Mutating a minibinder against a HicB-like antitoxin

The target is a HicB-like antitoxin domain-containing protein from Bacillales.

Target sequence: MIKAYTYPVIFALEDTETDEGDFPVYIRIPDLMDAGFSFAASAGNTEDDILAIASDCMKMSLADGLRRDLQAPIASKLDNVDLKRHLSRYDDEDINLKSIAIEWIKTEV

Starting binder sequence: MEIILFERDGNSYEIITEPIILDGKERYVAILLIYDKNGNLLPERRVIFKREEDMKDYVAEVISQ

Structure prediction before any mutation:
Amino acid sequence: MIKAYTYPVIFALEDTETDEGDFPVYIRIPDLMDAGFSFAASAGNTEDDILAIASDCMKMSLADGLRRDLQAPIASKLDNVDLKRHLSRYDDEDINLKSIAIEWIKTEV
Amino acid sequence: MEIILFERDGNSYEIITEPIILDGKERYVAILLIYDKNGNLLPERRVIFKREEDMKDYVAEVISQ
Repeated sequence: MIKAYTYPVIFALEDTETDEGDFPVYIRIPDLMDAGFSFAASAGNTEDDILAIASDCMKMSLADGLRRDLQAPIASKLDNVDLKRHLSRYDDEDINLKSIAIEWIKTEV
Repeated sequence: MEIILFERDGNSYEIITEPIILDGKERYVAILLIYDKNGNLLPERRVIFKREEDMKDYVAEVISQ
């Protein structure tokens, strides 16, 4: 049975333009990261369909974790999303960010 | 805190902006709430900007769409 999952997702826009004239966007799914799901992070740029990338990332992360008998976590409320913990987790504190968007992303697994 | 309200194509938009302190630094948040034609609140979108001018540019872009 296909089941829908919806989680808040962090989109961090880098303030430094690439050689191709777009800007990097980093994608993090905090609730999946905290629950030990693999592949709960991705990346793209401002020319990409970044919402589709985030949905596919979430789908693959959930598919992998659920197959391994991990339990899908309860989604956090936006007020409870810890930006500091999830953006600095990969030693990316030197990244010059222009903005951070938090959006609810839905996927089906 | 500032609140901007407008309607477009049957949808009602509420944009809430305010300065915040994040990790000891001043930041600028824009919260976008959209009520569809049936009055259902769509999932909240929140964007935090380093600079106020970028936040204001984002708000203007949302209004102009």

All structures and outcomes here come from computer prediction, and none has been measured in an experiment.

Problem: The starting binder is the current lead. Its E44, in the fourth strand, rests against target L78. What does the mutation E44P do?

Solution: Predicted binding is reduced, and the variant cannot be placed reliably on the target. Proline lacks a backbone NH and fits strands poorly, so it may distort this one.

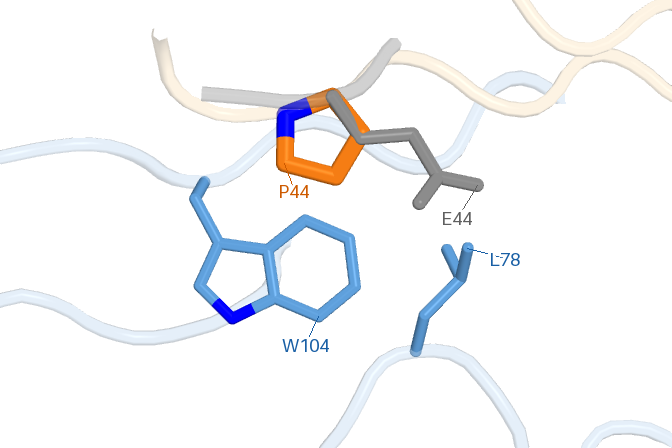
E44P near target L78 and W104, with the old side chain in gray, the new one in orange and target residues in blue. The close-ups each come from a single predicted structure, whose polar contacts are dashed; the discussion ignores those that don't recur across predictions.

Problem: Binder R51, in the loop after that strand, forms a salt bridge with target D15. How does R51H fare?

Solution: The modelled interaction gets weaker, and the binding position becomes uncertain. Histidine is shorter and mostly uncharged, so it probably cannot replace arginine opposite the aspartate.

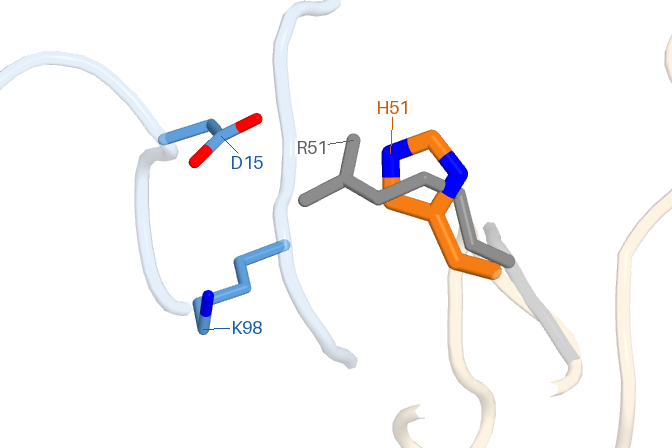
R51H with target D15 and K98.

Problem: Binder L22, in the second strand, only grazes target L83. What follows from L22F?

Solution: Predicted binding is improved, and this variant becomes the current lead. F22 lies against target L83 and K84, and elsewhere binder D54 gains a salt bridge with target K98. The larger ring probably reaches nonpolar surface that leucine left uncovered.

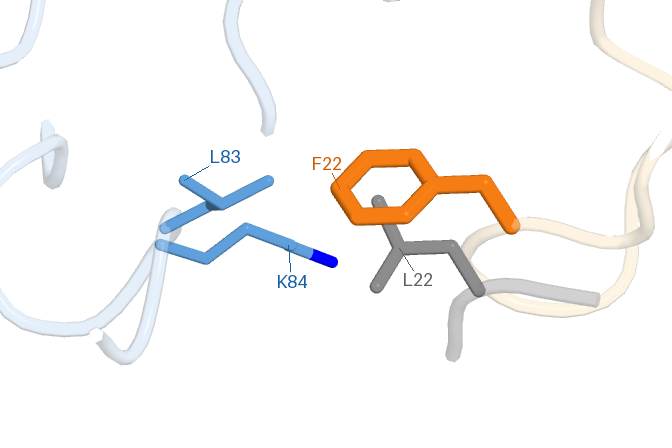
L22F with target L83 and K84.

Problem: Binder P43, in the fourth strand, sits against target W104. What is the effect of P43K?

Solution: The modelled interaction gets stronger, so P43K joins the current lead. K43 only brushes target E103, and salt bridges from binder R46 to target D79 and binder D54 to target K98 are lost. The contacts alone do not explain the gain, though a positive charge near E103 may help.

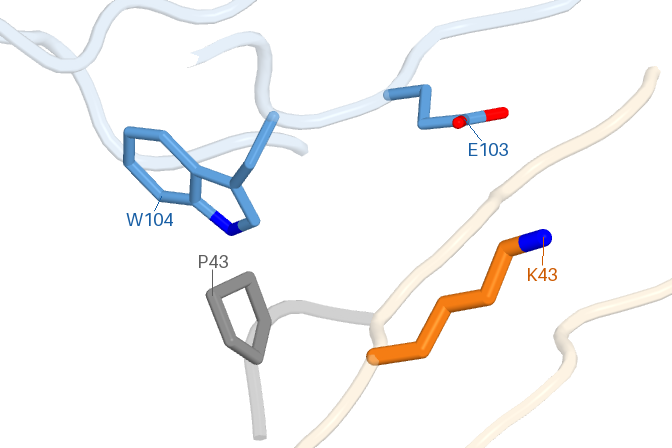
P43K with target E103 and W104.

Problem: In the current lead, E44 touches target L78 and hydrogen-bonds to target W104. Binder R51 pairs with target D15, close to the like charge of target K98. What happens with E44W/R51P?

Solution: Predicted binding is greatly reduced, and no dependable complex emerges. Tryptophan cannot accept a hydrogen bond as glutamate does, and proline cannot form a salt bridge, but their shares of the loss cannot be separated.

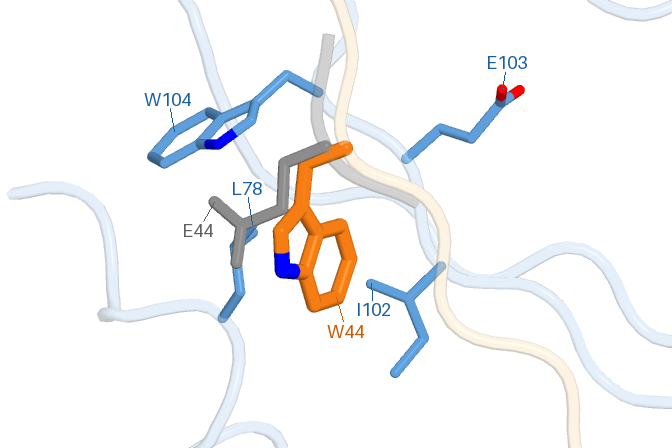
E44W with target L78, I102, E103 and W104.

Problem: What if binder R51, the partner of target D15, is changed alone by R51Q?

Solution: The modelled interaction weakens. Q51 makes no lasting contact with the target. A neutral amide avoids repulsion from target K98, but that apparently does not repay the lost salt bridge.

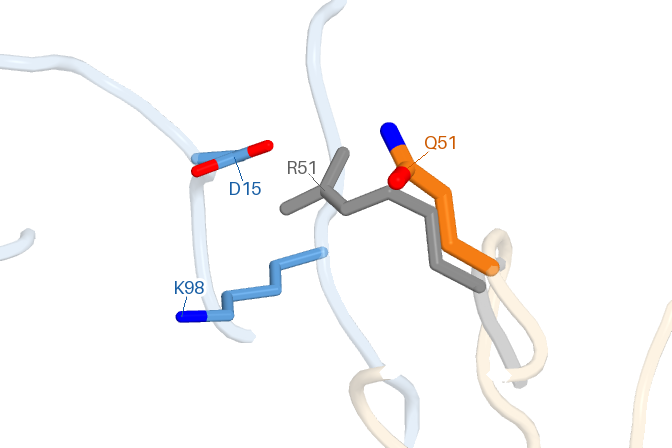
R51Q with target D15 and K98.

Problem: R51K puts another positive side chain in place of the arginine that pairs with target D15. What is the result?

Solution: Predicted binding is reduced. K51 finds no regular partner on the target, although binder K43 gains a salt bridge with target E103. Charge alone seems insufficient at position 51, where arginine's reach and broad guanidinium group may be needed.

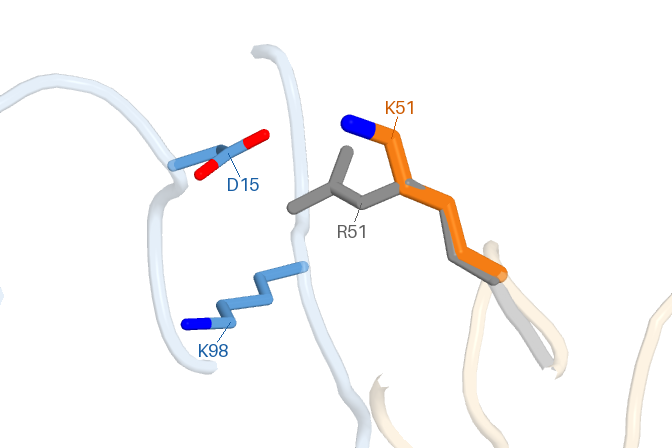
R51K with target D15 and K98.

Problem: Binder I48, in the fourth strand, shares a backbone hydrogen bond with target I100. How does I48F compare?

Solution: The modelled interaction gets weaker. F48 keeps that bond and adds contact with target L83 and I102. However, binder K50 and R51 lose their salt bridges to target D15, and K50 loses its backbone bond to target K98. The new side chain may shift the strand's end and the following loop.

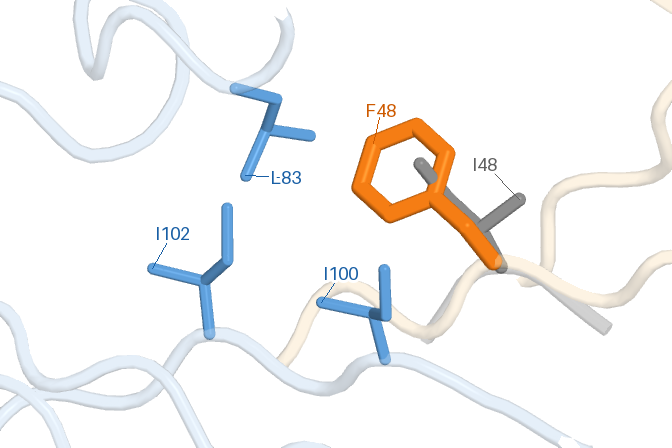
I48F with target L83, I100 and I102.

Problem: Binder D23, in a loop, lies against target K84 and forms a salt bridge with it, while binder E44 contacts target L78 and W104. What does D23P/E44F do?

Solution: Predicted binding falls sharply, leaving no trustworthy placement of the binder. Both mutations remove a carboxylate that had a polar partner, and either or both could be responsible.

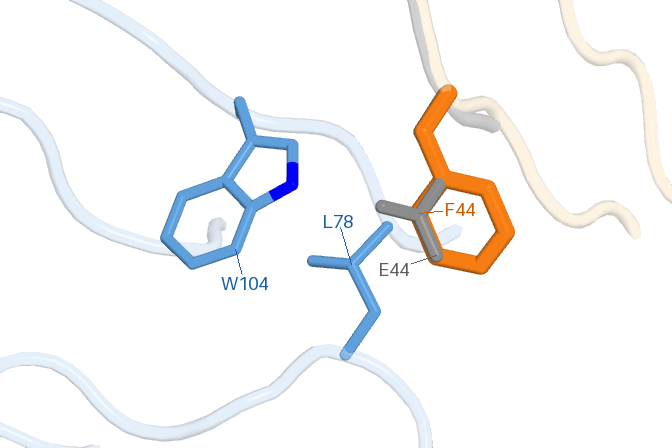
E44F with target L78 and W104, shown with the variant laid onto the earlier design's pose.

Problem: Binder V47, in the fourth strand, rests on target A101. What comes of V47I?

Solution: Predicted binding is essentially unchanged, and the mutation is not kept. I47 still meets target A101, while binder F22 gains contact with target I100. Both side chains are beta-branched and suit a strand, and the extra carbon seems to add little.

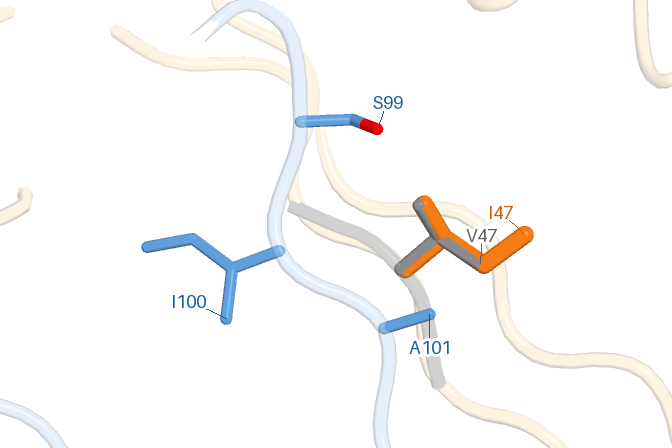
V47I with target S99, I100 and A101.

Problem: I48L swaps the binder residue whose backbone bonds to target I100 for an isomer. How does this variant fare?

Solution: The modelled interaction becomes much weaker. The bond to I100 survives, but binder K50 loses its links to target D15, N96 and K98. Leucine, like phenylalanine, lacks isoleucine's beta branch, which may hold the strand in the shape that positions K50.

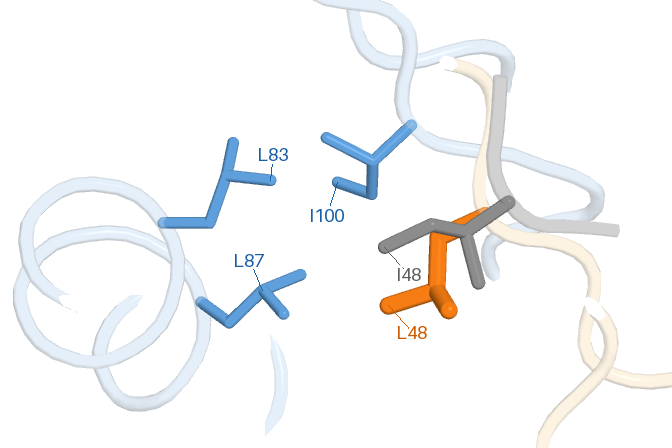
I48L with target L83, L87 and I100.

Problem: Binder V29, in the third strand, has no persistent contact with the target. What does V29L do?

Solution: Predicted binding is improved, and V29L is carried forward. L29 also stays clear of the target, but binder F22 gains contact with target I100. That contact appeared with V47I too, without benefit, so the cause is unclear and may lie in the binder's own packing.

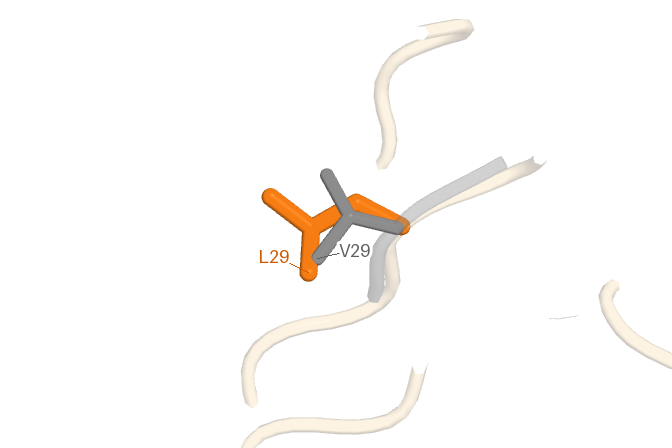
V29L, with no target residue close enough to be drawn.

Problem: Binder V47 touches target A101, while binder E53, in the helix, makes no regular target contact. What is the effect of V47T/E53Q?

Solution: The modelled interaction strengthens, and both mutations enter the current lead. T47 still touches target A101, and Q53 remains out of contact. Binder D54 regains its salt bridge with target K98, while binder R46 loses contact with target D79. Threonine preserves the beta branch and glutamine removes a charge, but neither can be credited separately.

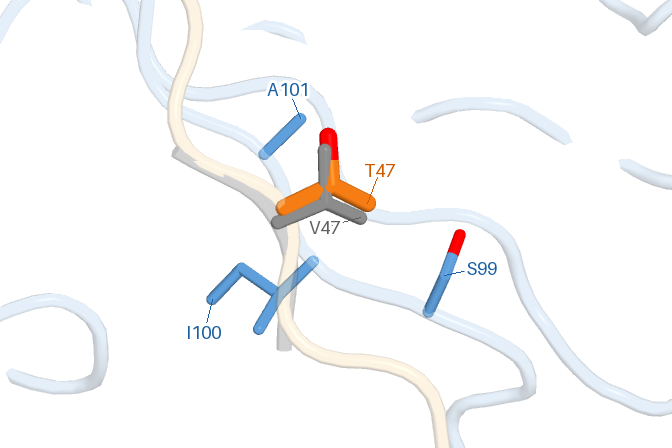
V47T with target S99, I100 and A101.

Problem: Binder R46, in the fourth strand, lies against target L78 and I102 and shares a backbone hydrogen bond with I102. What follows from R46Q?

Solution: Predicted binding is reduced. Q46 keeps the backbone bond and the L78 contact but no longer packs against I102, and binder E44 loses touch with target L78. Arginine's longer chain probably covers this nonpolar patch better.

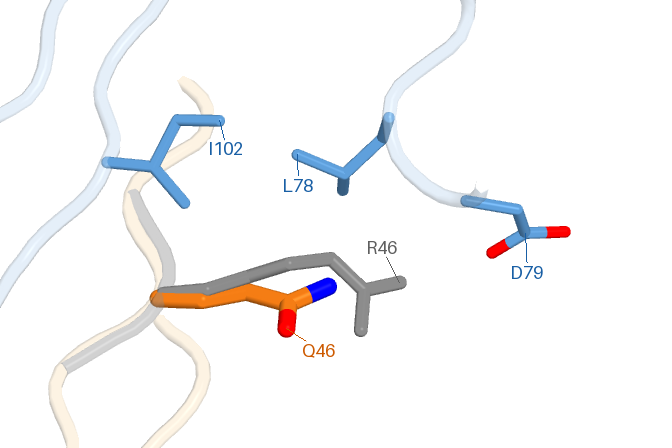
R46Q with target L78, D79 and I102.

Problem: In the current lead, K43 rests against target E103 and forms a salt bridge with it. What happens with K43E?

Solution: Predicted binding is greatly reduced. E43 puts a negative charge beside target E103, and the bridge from binder D54 to target K98 disappears. Turning attraction into repulsion is the likely cause, consistent with the earlier gain from lysine here.

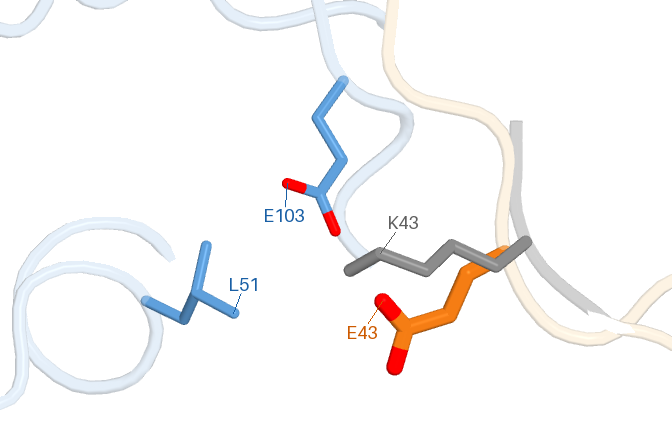
K43E with target L51 and E103.

Problem: Binder F49, in the fourth strand, lies over target S99. How does F49N fare?

Solution: The modelled interaction gets far weaker. N49 only skims target K98 and S99. Binder D54 now packs against target K98, but binder K50 loses its hydrogen bond to target N96. The small polar side chain probably covers less surface and supports the strand less well than the ring.

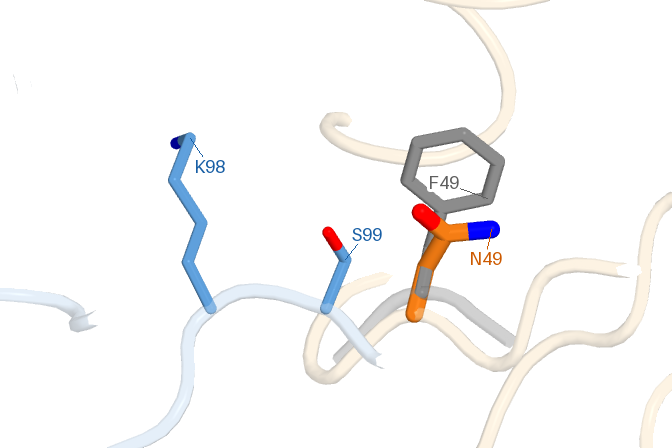
F49N with target K98 and S99.

The best design overall carries L22F/V29L/P43K/V47T/E53Q. Its predicted binding is greatly improved over the start, and its interface is modelled with confidence.

Final binder sequence: MEIILFERDGNSYEIITEPIIFDGKERYLAILLIYDKNGNLLKERRTIFKREQDMKDYVAEVISQ

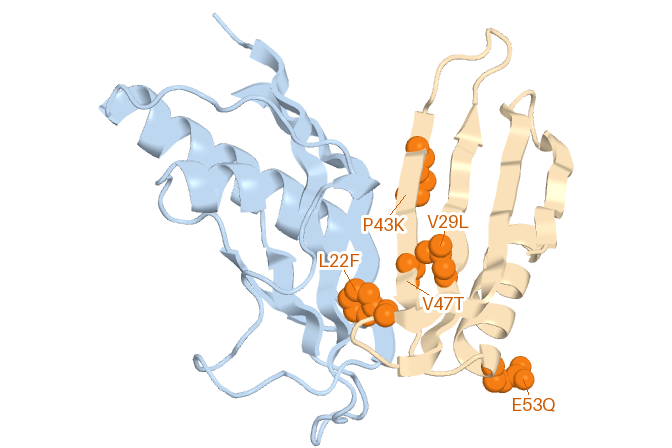
The whole final complex, with the target in pale blue, the binder in pale orange and the side chains that differ from the start as orange spheres.

For this target, the predictions favor a binder strand paired with the target strand from K98 to W104, held by backbone hydrogen bonds from binder R46, I48 and K50 to target I102, I100 and K98. Along the binder strand, they favor long arginine at 46, isoleucine at 48 and an aromatic ring at 49. Position 47 accepts valine, isoleucine or threonine opposite target A101. Nearby, phenylalanine at binder position 22 suits target L83 and K84. Leucine at 29 also helps without touching the target.

Around this core, the predictions favor complementary charges and polar contacts. Binder K43 and R45 face target E103, and binder K50 and R51 face target D15, with arginine preferred at 51. Binder D23 and D54 pair with target K84 and K98, and binder E44 hydrogen-bonds to target W104. Positions 45, 50 and 54 were never mutated, and 23 changed only alongside 44, so their roles rest mainly on modelled contacts.

The predictions argue against a negative charge at binder position 43, proline at 44, and shorter polar side chains at 46 or 49. Aromatic residues at 44 look unfavorable too, though they were tried only in pairs of mutations. Even conservative swaps deserve caution at 48 and 51, where leucine and lysine, respectively, weaken the modelled interaction.